How does a nanobody grip a surface where exposed aromatic rings sit right beside acidic side chains? Covering the rings removes them from water, but any carboxylate or hydroxyl buried along with them needs a polar partner. That is the problem posed by this site on a bacterial DUF2958 domain-containing protein, a face of β-strands edged by loops and helices.

The target sequence is: MELLPKDLEEKIPKLYETQNIPSNDKIVYVKYFTPDTNRTWYGVEYSKEDKLFFGYVKGLYPEWGYFSLIELSEIKSPLGLTVERDIHFKPTKFKDIKELNE

The starting nanobody (VHH) is: QLQLQESGPGLVKPSETLSLTCTVSGGSVSTRNISWGWIRQPPGKGLEWIGDIVNLRRTNYNPSLENRVTISVDTSKNQFSLKLSSVTAADTAVYYCARRDIRKALLGEYPVRGQGTLVTVSS

Computed backbone of the complex, before any changes:
Amino acid sequence: MELLPKDLEEKIPKLYETQNIPSNDKIVYVKYFTPDTNRTWYGVEYSKEDKLFFGYVKGLYPEWGYFSLIELSEIKSPLGLTVERDIHFKPTKFKDIKELNE
Amino acid sequence: QLQLQESGPGLVKPSETLSLTCTVSGGSVSTRNISWGWIRQPPGKGLEWIGDIVNLRRTNYNPSLENRVTISVDTSKNQFSLKLSSVTAADTAVYYCARRDIRKALLGEYPVRGQGTLVTVSS
């Protein structure tokens, strides 16, 4: 599966473009997950040059930070599954993402 | 070699500000593409990410703590610091400072961190 289609790539803000927007008001554009785990990546900003997201990651512990598109494409889950993009996910404010509010 | 050492008071009174400093040796806090972060572990609980600073400019905070947390860097002392205001007993934890390369490590992994320092919030 294509993790970042070009039309979606063009919609995502560049790195630092949302730095003055509070975390709860940032728009999440993409959601990635491994099908057999709770690991989830929420992309808010993207650098085409570095292939690097800024966003929120729910994994060992939840945190804001950076994750690489290349590294996402290389992840193998405990069952040997790869990262998938949630094709039904629509751009959503961070505070409105239901699974993060409990 | 690169080492991180936490320092600061082990006892803080409720409603006051918890203040910790991480001293970096064997490397520079100014190194590009490095996350300088703080994590903590409350007694009997898992690790909780507090926040970081990247490239001396972008701070990122756990949303549950965002209103009370400040992370800053002092390049002249090669240190970075955590301030957590208005503490309660829930803020009692072992606090770790930590380092990772944002290009090579996925989030949730801090391969380099200090030995940790216990901070107790108590009257």
């Amino acid at each position: 599966m294509e993790l970042l289609p070009k039309d979606l790539e063009e919609k995502i803000p560049k790195l630092y473009e949302t730095q003055n927007i509070p975390s709860n008001d940032k728009i999440v554009y993409v959601k990635y997950f491994t099908p057999d785990t709770n690991r989830t990546w929420y992309g808010v900003e993207y650098s085409k040059e570095d292939k690097l997201f800024f966003g929120y990651v729910k994994g060992l512990y939840p945190e804001w930070g950076y994750f690489s598109l290349i590294e996402l494409s290389e992840i193998k889950s405990p069952l040997g599954l790869t990262v998938e993009r949630d094709i039904h996910f629509k751009p959503t404010k961070f505070k409105d993402i239901k699974e993060l509010n409990e | 070699q690169l080492q991180l050492q936490e320092s600061g008071p082990g006892l803080v009174k409720p409603s006051e500000t918890l203040s910790l400093t991480c001293t970096v040796s064997g490397g520079s806090v100014s190194t590009r593409n490095i996350s300088w972060g703080w994590i903590r572990q409350p007694p009997g609980k898992g690790l909780e990410w507090i926040g970081d600073i990247v490239n001396l400019r972008r701070t990122n905070y756990n949303p549950s703590l965002e209103n009370r947390v400040t992370i800053s860097v002092d390049t002249s002392k090669n240190q970075f610091s955590l301030k957590l205001s208005s503490v309660t007993a829930a803020d009692t934890a072992v606090y770790y400072c930590a380092r990772r390369d944002i290009r090579k490590a996925l989030l949730g992994e801090y391969p380099v961190r200090g030995q940790g320092t216990l901070v107790t919030v108590s009257s």

Numbering is sequential along each chain and follows no antibody scheme. Nothing here is measured: structures and outcomes alike come from a prediction model. Each design mutates the best one so far, which I call the template.

The first design is L107G+Y110N, both in CDR3. L107 lies against target V57, E63, G65 and Y66, while Y110 grazes target Y61 and E63. Engineered into the starting nanobody, the pair is predicted to tighten binding and becomes the template. The G107 backbone hydrogen-bonds to target R39, and N110 rests on target L60. Binder R100, A105 and L106 gain hydrogen bonds to target Y61, S68 and W41, respectively. Glycine may let the loop settle differently, although either mutation could contribute.

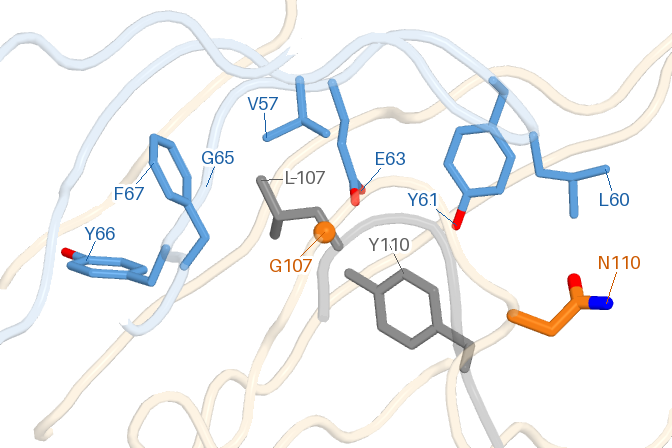
L107G+Y110N near target V57, L60, E63 and Y66, with old side chains gray, new ones orange and target residues blue. In every panel, a dashed line is a polar contact in that particular model; a bond that most other predictions lack is treated as absent in the text.

In CDR3, K104 brushes target E71, and A105 shares a backbone hydrogen bond with target S68. Consider K104Y+A105H, which tends to worsen predicted binding. Y104 is as loosely engaged as the lysine, and H105 skims the target without the S68 bond. Histidine may be too large to let the backbone approach.

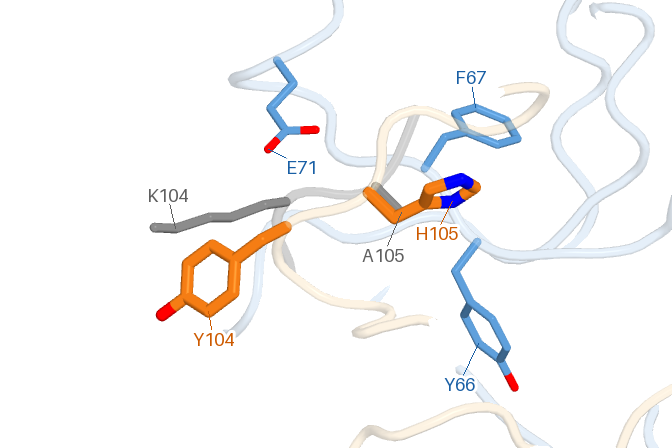
K104Y+A105H beside target Y66, F67 and E71.

R100Q+R103E+G107A changes three CDR3 residues. R100 forms a salt bridge with target E63 and a hydrogen bond with target Y61, R103 pairs with target D50, and the G107 backbone bonds to target R39. Set against the template, this variant is a far weaker predicted binder, and the model cannot place it reliably. Removing two positive partners of target acids, and putting a negative charge where one was, is a plausible cause, though the alanine may also matter.

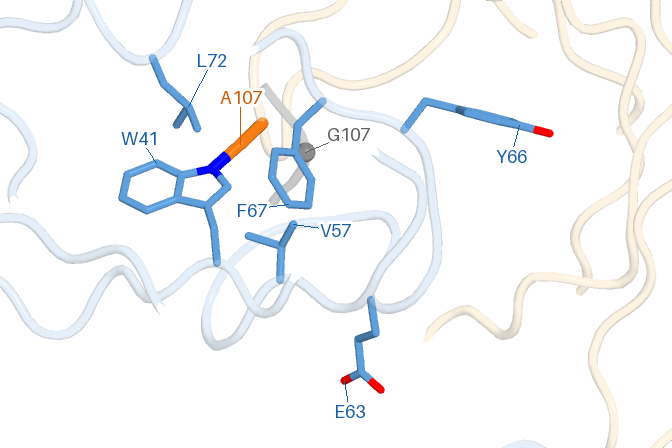
G107A among target W41, V57, E63 and Y66.

Next is R57M+G107W. R57, in CDR2, leans on target Y16, and G107 has its backbone bond to target R39. Here the computed binding is weaker than the template's. M57 makes no lasting contact. W107 reaches target R39, W41 and I75, but binder A105, L106 and G108 all lose backbone hydrogen bonds to the target. The indole seems to gain its contacts by unseating the loop, and letting go of target Y16 may add to the cost.

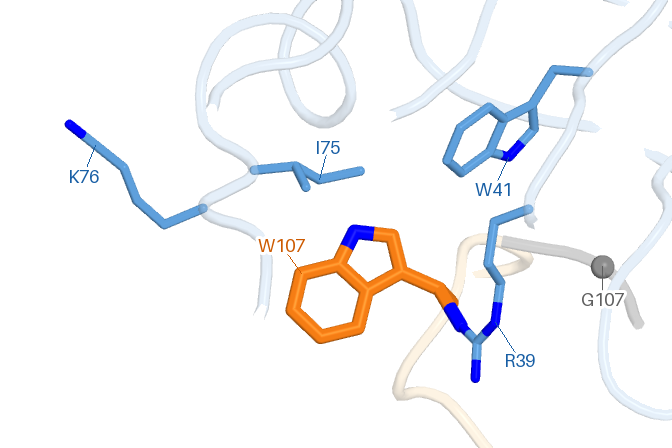
G107W with target R39, W41 and I75, the old binder laid onto the new pose.

In S35N+K104S+N110Y, the CDR1 residue S35 has no steady contact, K104 grazes target E71, and N110 sits on target L60. Built into the template, these mutations are predicted to loosen binding greatly, leaving no trustworthy pose. Such modest contacts do not explain so large a drop.

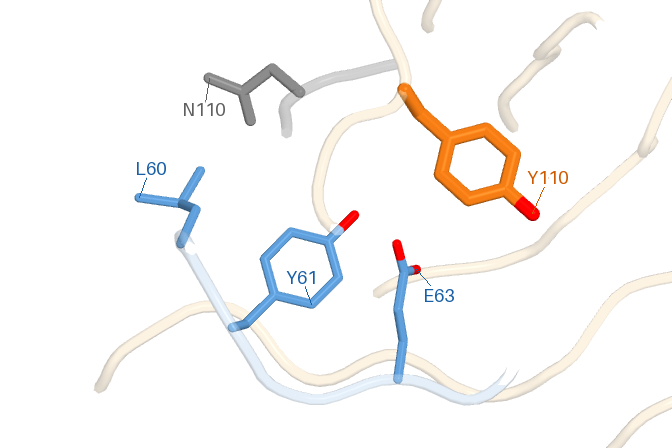
N110Y near target L60, Y61 and E63, the variant laid onto the template's pose.

L106 nestles against target E71, L72 and I75 and bonds through its backbone to target W41, whereas K104 only brushes target E71. Consider K104I+L106N, which makes modelled binding much worse. No dependable complex emerges. Asparagine is a poor substitute for leucine against greasy side chains, so I suspect L106N, but the two mutations are not separated.

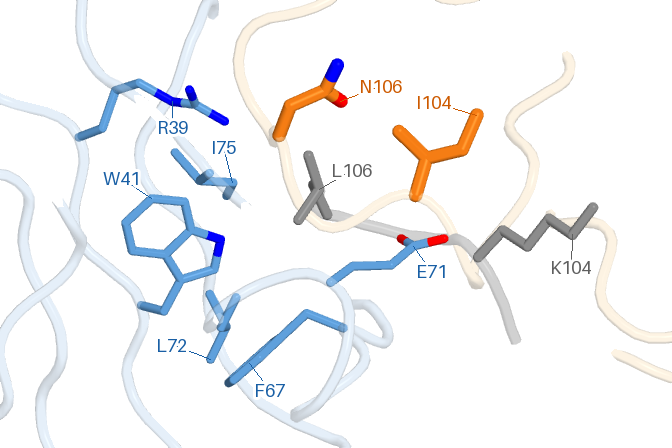
K104I+L106N with target W41, E71, L72 and I75.

R100S+L106F replaces that same leucine, along with the arginine that holds target E63 and Y61. Compared with the template, the variant is expected to bind far more weakly, and its placement is uncertain. Serine cannot reproduce the salt bridge, and phenylalanine might fit differently from leucine. This design alone cannot say which matters.

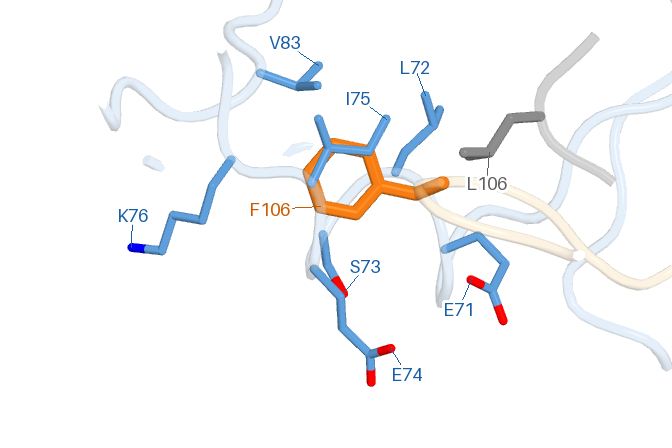
L106F near target E71, L72 and I75, the variant laid onto the template's pose.

The mutation assessed next is V54E, in CDR2, where valine touches target Y66. Predicted binding is stronger than the template's, and the mutation is carried forward. E54 lies against target Y16 and Y66 and hydrogen-bonds to both. Binder N60 picks up target W64, and binder P63 picks up target Y56 and F94, while a few contacts go, including the bond from binder N55 to target Y16. Glutamate probably suits these tyrosines because its methylenes can meet the rings while its carboxylate accepts bonds from the hydroxyls.

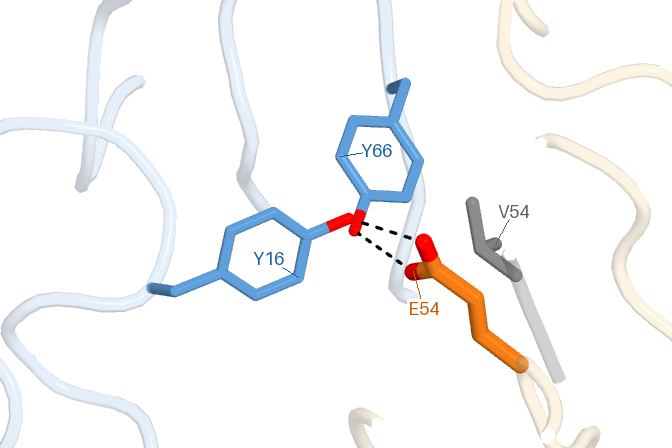
V54E with target Y16 and Y66.

R32K+E54V+R103L alters a CDR1 arginine with no steady contact, the glutamate bonded to target Y16 and Y66, and the arginine paired with target D50. Introduced into the template, the set sharply loosens computed binding. K32 stays out of contact, V54 touches only target Y66, and L103 meets target L52. The packing just gained by binder N60 and P63 disappears. Trading polar bonds for greasy contact appears to be a poor exchange here.

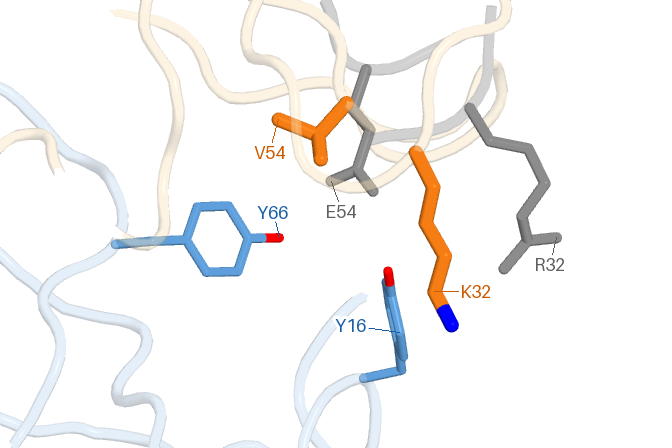
E54V and R32K, with target Y16 and Y66.

Now consider E54W alone, which replaces the hydrogen-bonding partner of target Y16 and Y66 with a large ring. It worsens predicted binding greatly. W54 covers target Y16, L52 and Y66 but bonds to neither tyrosine, and binder N60 and P63 again lose their recent gains. With valine and tryptophan both behind glutamate, the position seems to reward a hydrogen-bond acceptor over hydrophobic area.

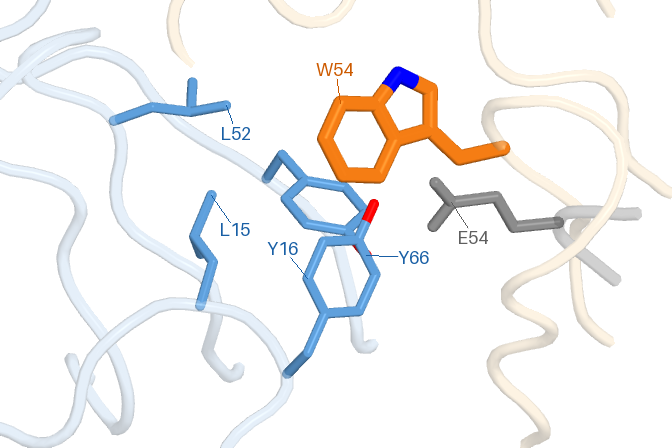
E54W among target L15, Y16, L52 and Y66.

R58W+Y61T falls in CDR2. R58 lies on target Y16 and F54, forms a salt bridge with target E45 and hydrogen-bonds to target Y66, though it is close to the like charge of target K26. The binder's Y61 just reaches target W64. Set against the template, this variant is a much weaker binder in the model. The pose changes, with W58 on target N20, I21 and P22, and T61 out of contact. The arginine's mix of packing and charge pairing probably helps set the orientation.

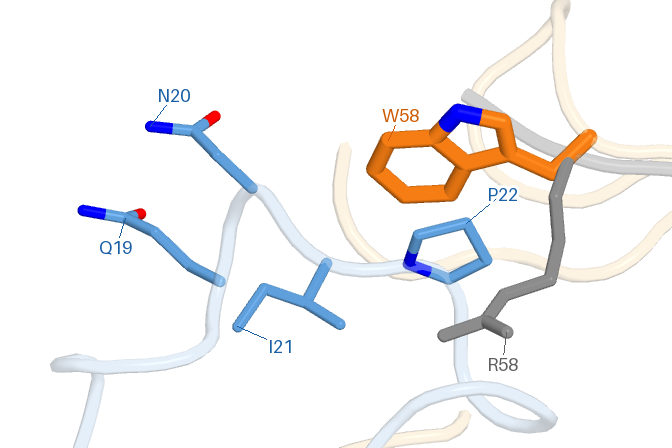
R58W with target N20, I21 and P22, the old binder laid onto the new pose.

D52S+R100S+K104V removes two charges near target E63: the like charge of D52 in CDR2 and the salt-bridging R100. K104 still grazes target E71. This variant's predicted binding is weaker than the template's. S52 brushes target W64, V104 brushes target E71, and S100 holds nothing. Any relief from removing the aspartate apparently fails to pay for the lost salt bridge.

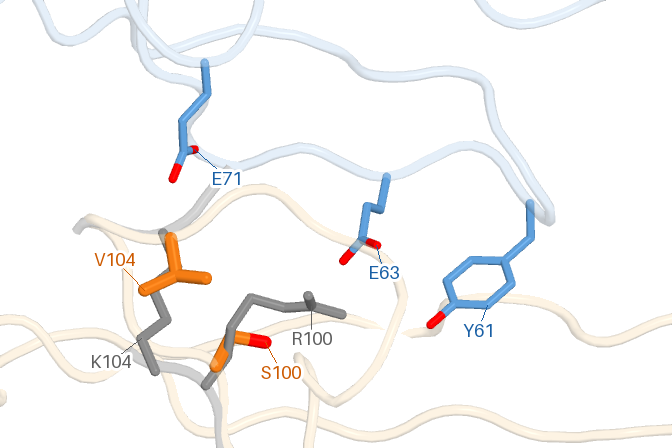
R100S and K104V with target Y61, E63 and E71.

In S35A+A105S, S35 has no regular target partner, while A105 sits against target F67 and E71. Engineered into the template, the pair tightens predicted binding, and both mutations are kept. S105 stays on target F67 and adds hydrogen bonds to target E71 and the backbone of target S68, although binder R103 loses its bridge to target D50. A35 remains out of contact. The small hydroxyl is the visible explanation, but an indirect effect of A35 is possible.

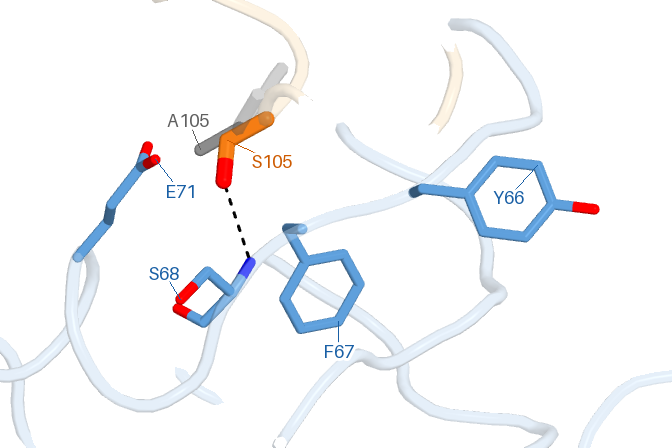
A105S beside target F67, S68 and E71.

Consider R58K+Y61N+L106F. R58 has its network with target Y16, E45, F54 and Y66, and binder Y61 grazes target W64. In this template L106 lies on target V57, E63 and G65, with a backbone bond to target Y66. The combination makes computed binding far worse and yields no reliable pose. Lysine keeps the charge but lacks arginine's flat, multiply bonding guanidinium group, which may matter, although the other two mutations cloud that reading.

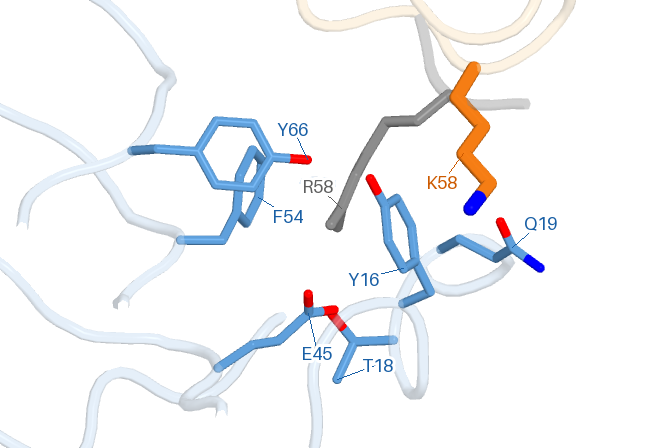
R58K near target Y16, E45, F54 and Y66, the variant laid onto the template's pose.

G107L restores the starting leucine at a glycine that now has no steady target contact. Against the template, the variant is a weaker predicted binder. L107 touches target V57 and E63, and binder R103 regains target D50, but binder S105 loses its hold on target F67 and S68. This isolates a preference for glycine, probably because it lets the neighbouring residues seat properly.

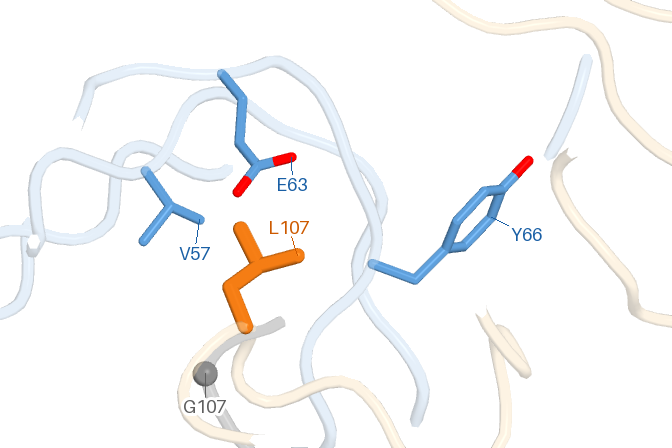
G107L with target V57, E63 and Y66.

N110I changes a CDR3 residue that by now makes no lasting contact. Its modelled binding is on par with that of the template, which stays as it is. I110 only skims target L60, presumably too lightly to matter.

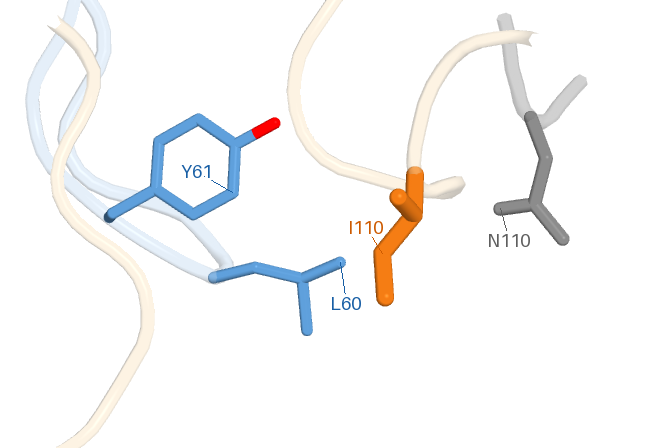
N110I near target L60 and Y61.

N55Y+L106F+N110I replaces two asparagines without steady contacts, in CDR2 and CDR3, and the leucine that rests on target V57, E63 and G65 and bonds to target Y66. Put into the template, the trio is predicted to tighten binding and is carried forward. F106 keeps the backbone bond and lies against target E63, G65 and Y66. Y55 is out of contact, and I110 grazes target L60. Binder R100 gains a hydrogen bond to target Y61, and the S105 and G107 backbones gain bonds to target E71 and L60, respectively.

A flat ring may fit well over target G65, which has no side chain in the way. N110I is neutral alone, but a contribution from N55Y cannot be excluded. The earlier losses with L106F may therefore reflect its companion mutations or, in the first case, a different template.

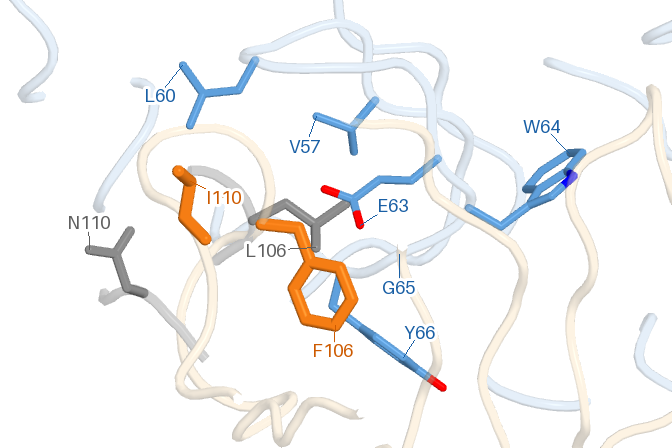
L106F and N110I with target L60, E63, G65 and Y66.

G107 now shares a backbone hydrogen bond with target L60. Consider G107F, which tends to worsen predicted binding. F107 finds target W41 and I75 but gives up that bond. As with leucine and tryptophan, the side chain seems to win contacts at the expense of the loop's hydrogen bonds.

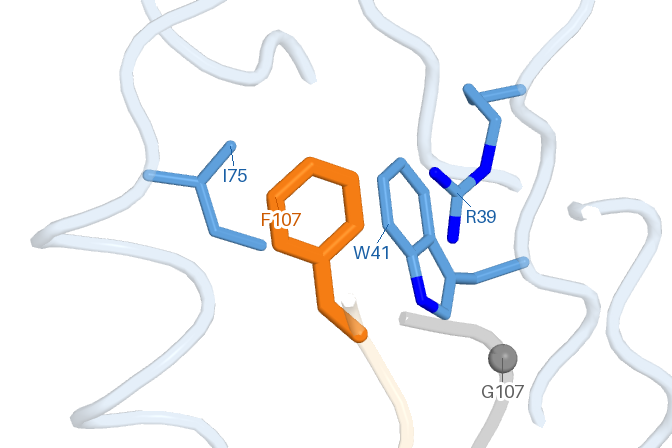
G107F with target R39, W41 and I75, the old binder laid onto the new pose.

The best design overall is S35A+V54E+N55Y+A105S+L106F+L107G+Y110I relative to the start. It is predicted to bind far better than the starting nanobody, and its interface is modelled with confidence.

Its sequence is: QLQLQESGPGLVKPSETLSLTCTVSGGSVSTRNIAWGWIRQPPGKGLEWIGDIEYLRRTNYNPSLENRVTISVDTSKNQFSLKLSSVTAADTAVYYCARRDIRKSFGGEIPVRGQGTLVTVSS

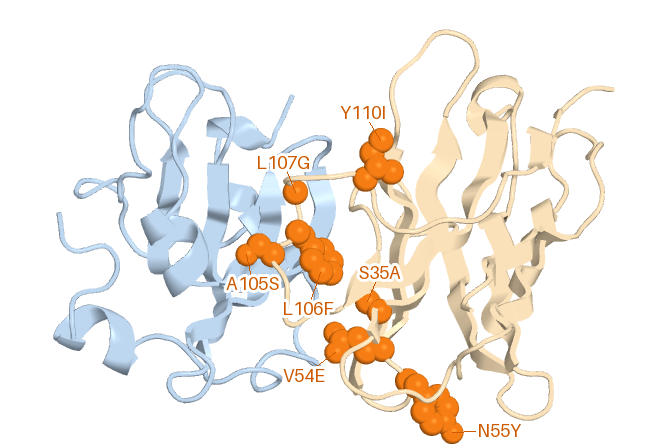
The whole final complex, with the target pale blue, the binder pale orange and side chains that differ from the start as orange spheres.

Against this target, the predictions favor covering the aromatic surface while satisfying its polar groups. In CDR2, that means glutamate at 54 for target Y16 and Y66, with arginine at 57 on target Y16 and arginine at 58 reaching target E45. Binder I39, L47, W49, N60 and P63 cover target F54, Y56, Y61, W64 and F94 between them, and binder I102 rests on target Y66, though none of these positions is varied.

In CDR3, they favor arginine at 100 for target E63, a small hydrogen-bonding residue at 105 for target S68 and E71, a hydrophobic residue such as phenylalanine at 106, and glycine at 107. Position 110 accepts either asparagine or isoleucine. The preferences at 54 and 107 rest on single mutations, while those for the arginines, 105 and 106 are inferred from combinations.

The predictions argue against replacing R58 or R100, putting a greasy residue at 54, or adding bulk at 105 or 107. Extra side-chain contact tends to lower predicted binding here when it costs a salt bridge or a well-placed hydrogen bond.